The target is the arsenical resistance operon trans-acting repressor ArsD, from bacteria.

Target sequence: MKVEFFDPPMCCSTGICGPSVDEKLVKVSENIDVLKKRGIEVERYMISQQPLKFRDNQEVYQLVKEKGKEVLPVTVVNEKVIKYGEYPTLEEIEKALGAE

Starting nanobody sequence: QVQLVEYGGGSVQAGGYLRLSCVASGSTSSIIYMGWYRQAPGKERELVASIYSADGIYYADSVKGRFTISRDNAKNTVYLQMNSLKPEDTAVYYCAAFSEDDIPDLYWGQGTQVTVSS

Co-folded model of the target and the binder:
């Protein structure tokens, strides 16, 4: 069971950069902590830091190639894209994991 | 098409300094990412530093505080100032770039050798 996040360029993945807090990114970090505590493998890749990872999944590669950087973030569960353009909720991730 | 050429490699003693440059040519107007990777013999190529867009700068932990990446958009050139060099920094250094039109495909330079002796 593996969850992969393909992130847009950002100052940090936690959502805490300088004086402002991005509550969406904080929620993503909380959801990742929940998934990891359940023994699920979770990885994050940022296009500005690990661009080569965006070529490893063919569905992600084609989505990014066709739609450009605005398609990010893209979320992959067990090698299948489940959502793009915004982060999924924990419930959406759990549903995709159960559909296996 | 984008072509990348690296300059500035060489040999230096530990504690020394080098400055690398990478000049982009061809269809450069849509380049949104430039970065430096390195590869030591028998190791995987690893990201050293990158610039995304105007101000998205990233450094690998192993070089933070020692290396500085900068970009001159008028010259389509990216620089890597390498200070306090260590033998562990010995590698071939590669310039990489991608454009908005070719995301996520990278263009690569041919590489420049950096050797740091103790």
């Amino acid at each position: 069971m593996k969850v992969e996040f393909f992130d847009p360029p950002m100052c940090c993945s936690t959502g805490i950069c300088g004086p402002s807090v991005d509550e969406k990114l904080v929620k993503v970090s909380e959801n990742i902590d929940v998934l990891k505590k359940r023994g699920i493998e979770v990885e994050r890749y940022m296009i500005s830091q690990q661009p080569l990872k965006f070529r490893d999944n063919q569905e992600v590669y084609q989505l990014v190639k066709e739609k450009g950087k605005e398609v990010l973030p893209v979320t992959v569960v067990n090698e299948k894209v489940i959502k793009y353009g915004e982060y999924p909720t924990l419930e959406e991730i759990e549903k995709a994991l159960g559909a296996e | 098409q984008v072509q990348l050429v690296e300059y500035g490699g060489g040999s230096v003693q530990a504690g020394g300094y080098l400055r690398l440059s990478c000049v982009a040519s061809g269809s450069t107007s849509s380049i949104i990412y430039m970065g430096w990777y390195r590869q030591a013999p028998g190791k995987e190529r690893e990201l050293v530093a990158s610039i995304y867009s105007a101000d998205g700068i990233y450094y690998a932990d192993s070089v933070k505080g020692r290396f500085t990446i900068s970009r001159d958009n008028a010259k389509n050139t990216v620089y890597l100032q390498m200070n306090s060099l260590k033998p562990e920094d010995t590698a071939v250094y590669y310039c990489a770039a991608f454009s908005e039109d070719d995301i996520p495909d990278l263009y690569w330079g041919q590489g420049t050798q950096v050797t740091v002796s103790s």

Every structure and binding outcome here is a prediction from a computer model of the interface, and none is a measurement.

What happens when the starting nanobody takes M34I and G56M together?

Predicted affinity increases, and this mutant becomes the template, the design on which further mutations are made. In the binder's CDR2, G56 has no side chain and no lasting contact, whereas M56 lies against target P9 and M10. Position 34 in CDR1 makes no stable contact with either side chain. Target P51 also trades binder L106 for Y33 as a partner. The new hydrophobic packing is a plausible cause, although neither mutation is tested alone.

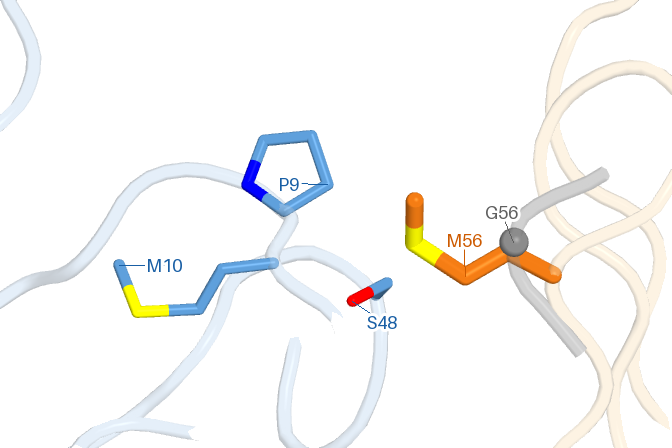
G56M is shown with target P9, M10 and S48, with the old side chain in gray, the new one in orange and target residues in blue. Each close-up shows one of several predicted models, with close polar atoms joined by dashes; the text follows the consensus of the predictions, so the two can differ.

How does the template respond to F98P and D105E, both in CDR3?

The predicted loss is large, and both are discarded. Binder F98 rests on target I47, while D105 hydrogen-bonds to target Y61 and forms a salt bridge with K65. The mutant cannot be placed reliably on the target. Proline removes an aromatic ring and constrains the backbone, and glutamate holds its charge farther out, so either could be responsible.

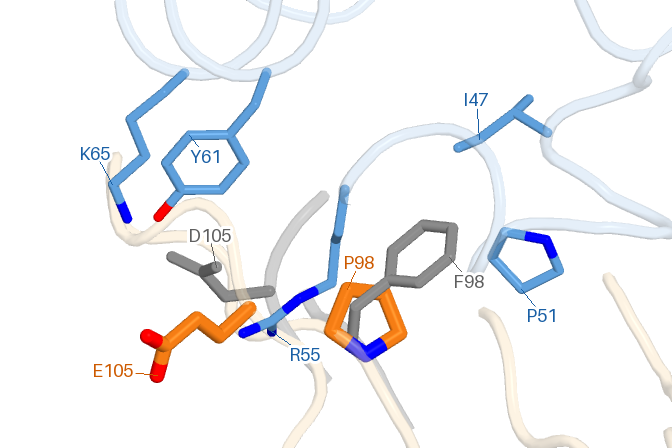
F98P and D105E are overlaid on the template's pose beside target I47, P51, R55, Y61 and K65.

What does Y33S in CDR1 do when paired with Y52F in CDR2?

Predicted affinity falls, so the template stands. Binder Y33 touches target S48 and P51, but the small serine keeps neither contact. F52 still meets target P9 and S48, as the tyrosine does. Other contacts shift too, with binder Y37 and L106 both leaving target L52. Losing the ring at 33 seems the likelier cause, though the pair does not prove it.

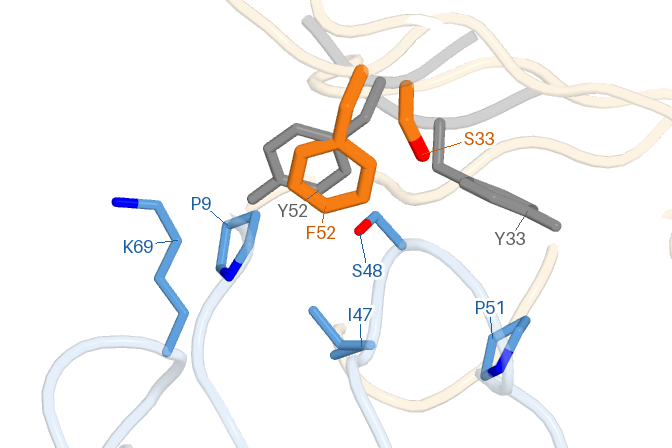
Y33S and Y52F appear with target P9, I47, S48, P51 and K69.

What follows from E100Y and I103Q in CDR3?

Predicted affinity drops sharply, and neither is kept. Binder E100 forms a salt bridge with target K69, despite sitting near the like-charged E70, and I103 nestles against target I47, V64, G68 and K69. The mutant has no dependable modelled position. Tyrosine removes the charge and glutamine brings a polar amide to a largely nonpolar patch, so both may contribute.

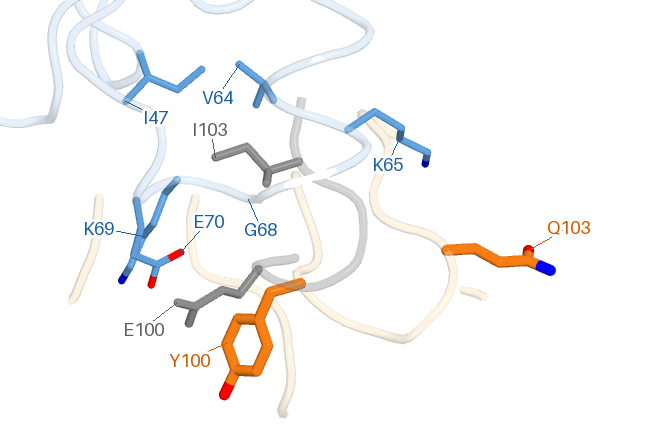
E100Y and I103Q are superimposed on the template's pose near target I47, V64, K65, G68, K69 and E70.

What about Y33F on its own?

Predicted affinity is essentially unchanged, and the template retains tyrosine. Phenylalanine keeps the contact with target S48 but gives up the one with P51. This suggests that neither the hydroxyl nor that P51 contact matters much here, provided an aromatic ring fills the position.

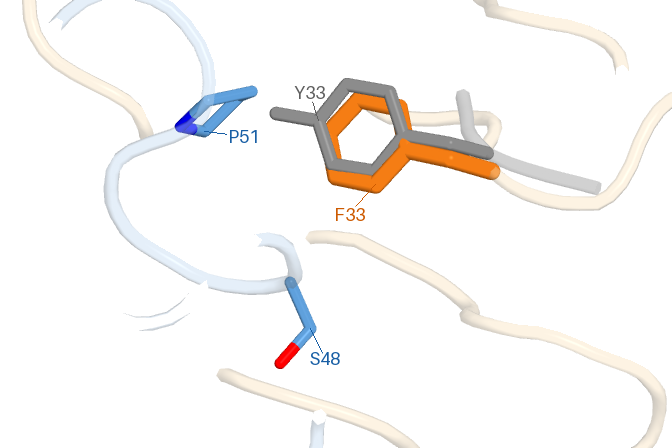
Y33F is drawn beside target S48 and P51.

How does S50G in CDR2 fare?

It brings a large predicted loss and is set aside. In the template, binder S50 hydrogen-bonds to the backbone of target S48. Glycine has no hydroxyl, and no convincing complex emerges. The missing bond need not be the explanation, since glycine can also leave a gap and loosen the binder's own backbone.

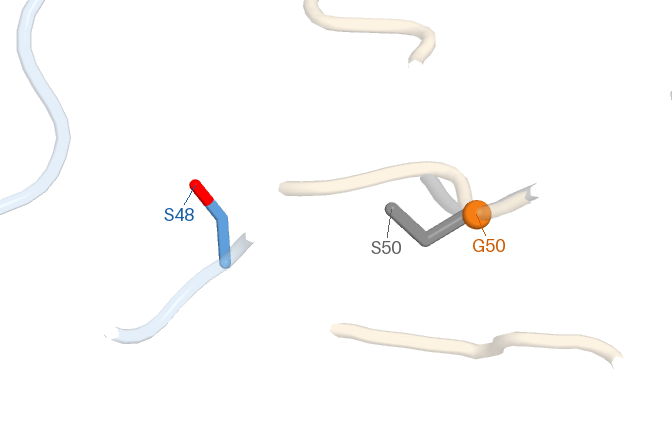
S50G is shown next to target S48.

Which way does predicted affinity move with S50H plus D102Y in CDR3?

It falls steeply, leaving the template as it is. Binder S50 again loses the hydroxyl that meets target S48, while D102 only grazes target K65 to begin with. The mutant's placement is too uncertain to give new contacts. Histidine may crowd a space suited to serine, but an effect of the bulky tyrosine cannot be excluded.

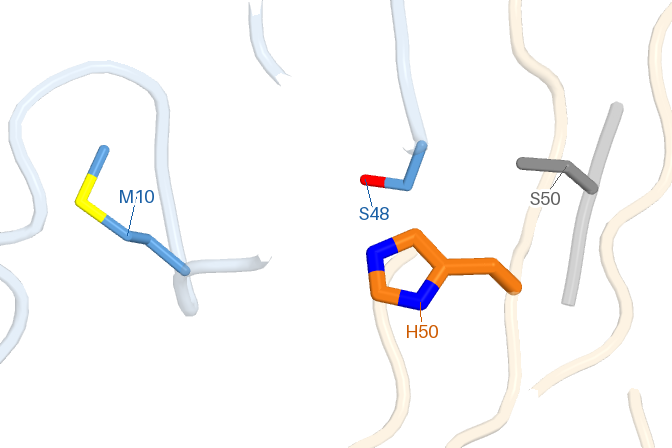
S50H appears with target M10 and S48.

What is the effect of D105N alone?

Predicted affinity decreases, and aspartate stays. Binder N105 still lies against target Y61 and hydrogen-bonds to it, and it adds a hydrogen bond to target R55, which binder P104 now touches as well. However, the salt bridge to target K65 is gone. Because the two side chains are so similar in shape, the negative charge appears to be worth more than the added contacts.

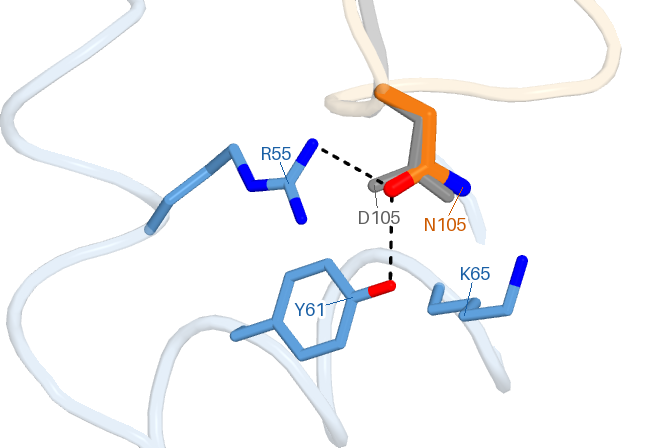
D105N is drawn with target R55, Y61 and K65.

What happens with Y52L?

Predicted affinity decreases greatly, so the mutation is dropped. Binder Y52 sits against target P9 and S48, and with leucine the model finds no trustworthy binding arrangement. Aromatic rings often stack well on proline, and a shorter, branched side chain probably cannot supply the same flat surface, even though it is hydrophobic.

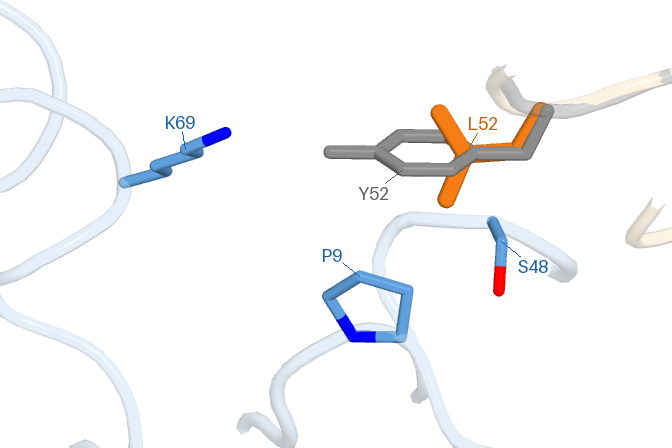
Y52L is overlaid on the template's pose beside target P9, S48 and K69.

How does P104L in CDR3 compare with the template?

Predicted affinity rises, and this mutant becomes the template. Binder P104 touches target F54, Y61, V64 and K65. Leucine keeps F54, Y61 and V64, leaves K65 and reaches I47 and P51, while a backbone hydrogen bond links it to target R55. It probably fills this hydrophobic patch more completely.

The surrounding loop adjusts too. Binder D102 gains a salt bridge and I103 a backbone hydrogen bond with target K65, while F98 and I103 lose target I47 and E100 loses its pairing with target K69.

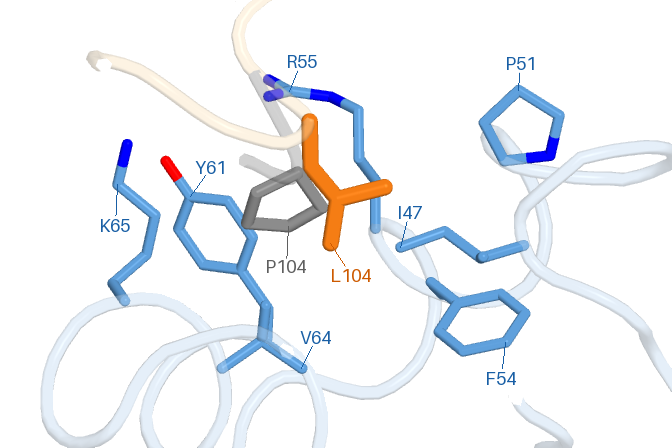
P104L is shown among target I47, P51, F54, R55, Y61, V64 and K65.

What do D102E and L106F do together in the same loop?

They give a predicted gain, and both enter the template. Binder L106 contacts only target L52, whereas F106 spreads across P51, L52 and R55. E102 merely brushes target K65, where D102 forms a salt bridge. Elsewhere, binder E100 regains its bridge to target K69, while S50 loses its hydrogen bond to target S48 and D105 loses a bridge to target R55. The ring's broader packing is a reasonable explanation, but the two mutations are not separated.

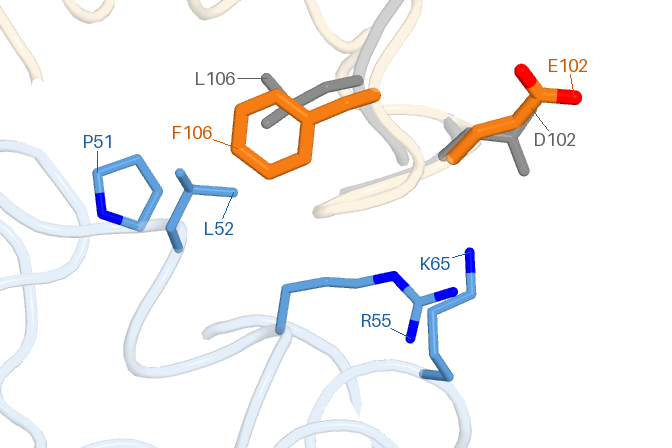
D102E and L106F appear with target P51, L52, R55 and K65.

What results from combining Y58N in CDR2 with D105Q?

The result is a predicted loss, and neither is carried forward. Binder position 58 touches target Q49 with either side chain. Q105, however, only skims target R55, Y61 and K65, without the aspartate's hydrogen bond and salt bridge, although binder L104 picks up packing on R55. This agrees with D105N in suggesting that the charge matters, but the smaller side chain at 58 may also cost something.

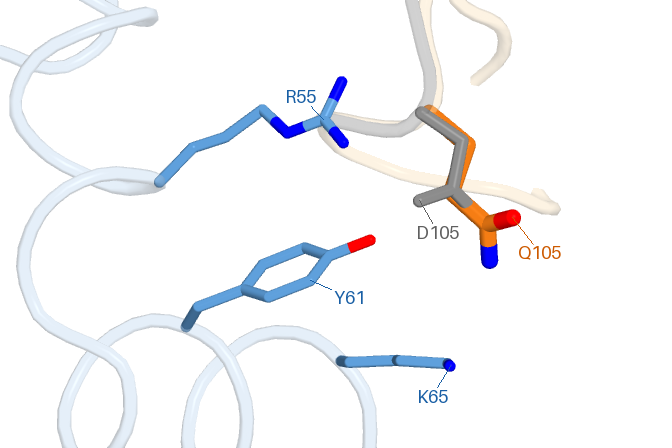
D105Q is drawn beside target R55, Y61 and K65.

How does a mutant carrying Y33R and L104D fare?

Predicted affinity falls a long way, and the template is retained. Binder Y33 leans on target P51, and L104 occupies the patch formed by target I47, P51, F54, Y61 and V64. No reliable complex is modelled for the mutant. Burying aspartate among these side chains would probably be costly, and arginine at 33 may add to the penalty.

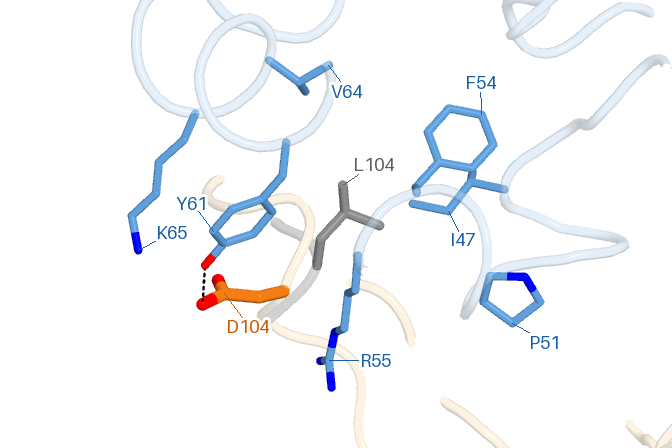
L104D is shown with target I47, P51, F54, R55, Y61, V64 and K65.

What does Y52A do?

It causes a large predicted loss, so tyrosine remains. In this template, binder Y52 covers target P9, I47 and S48. Alanine cuts the side chain back to a methyl group, and the binder's position becomes uncertain. Together with Y52L, this suggests that the target loop here needs a broad aromatic partner.

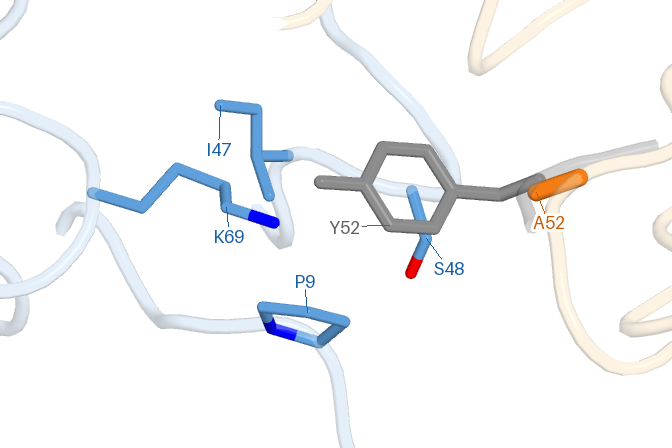
Y52A is superimposed on the template's pose near target P9, I47, S48 and K69.

How does the template respond to T28I in CDR1?

Predicted affinity stays about level, and the mutation is not adopted. Neither threonine nor isoleucine makes a lasting contact with the target, so the extra hydrophobic surface presumably has nothing on ArsD to pack against.

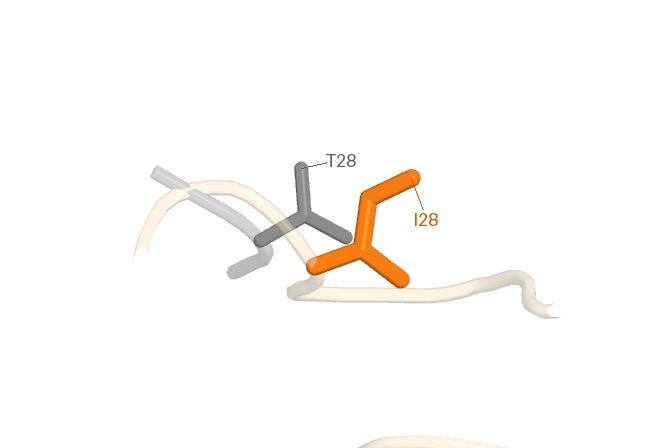
T28I is shown with no target residue close enough to be drawn.

What happens when CDR3 takes E102Q and F106P?

Predicted affinity decreases sharply, and both are rejected. Binder E102 has only a glancing contact with target K65, and Q102 has no stable contact. Proline at 106 keeps target L52 but loses P51 and R55. Binder E100 also loses its salt bridge to target K69, and new hydrogen bonds from Y33 and S50 to the target backbone do not compensate. Losing the ring and constraining the loop at 106 seems the likelier cause, though E102Q may share in it.

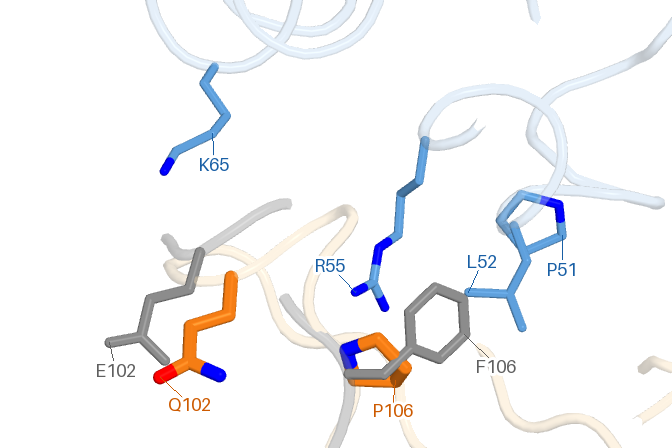
E102Q and F106P appear with target P51, L52, R55 and K65.

The best design overall carries M34I, G56M, D102E, P104L and L106F. It shows a large predicted gain over the starting nanobody, and its interface is modelled with confidence.

Final sequence: QVQLVEYGGGSVQAGGYLRLSCVASGSTSSIIYIGWYRQAPGKERELVASIYSADMIYYADSVKGRFTISRDNAKNTVYLQMNSLKPEDTAVYYCAAFSEDEILDFYWGQGTQVTVSS

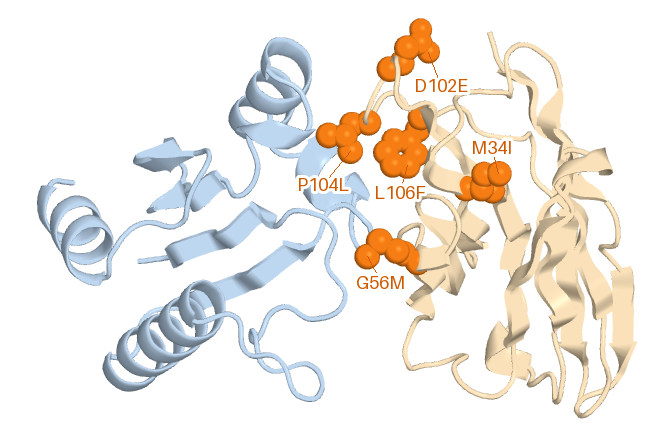
The whole final complex is shown with the target in pale blue, the binder in pale orange and the side chains that differ from the start as orange spheres.

What, then, does ArsD want from a binder? The predictions favor a CDR3 that covers the nonpolar surface formed by target I47 and the helical residues P51, L52, F54, Y61 and V64. Leucine at binder position 104 has the clearest support, because its predicted gain comes from a single mutation. Phenylalanine at 106 is supported by paired mutations, and binder F98 and I103, with framework Y37 and W108, complete the cover. Beside this patch, the predictions favor acidic side chains facing the target's lysines: aspartate at 105 for K65 and, less certainly, glutamate at 100 for K69.

In the binder's other loops, the predictions favor an aromatic ring at 52 against target P9, I47 and S48, and either tyrosine or phenylalanine at 33. Methionine at 56 plausibly helps by reaching target P9, and tyrosine at 58 rests on target Q49. Serine is favored at 50, although its hydrogen bond is absent from the final model, so contacts do not fully explain that preference.

The predictions argue against replacing the ring at binder position 52 with an aliphatic side chain, putting glycine at 50 or neutralizing 105. On the weaker evidence of paired mutations, they also disfavor proline at 98 or 106, serine or arginine at 33, a bulky residue at 50, and polar or charged side chains at 103 and 104.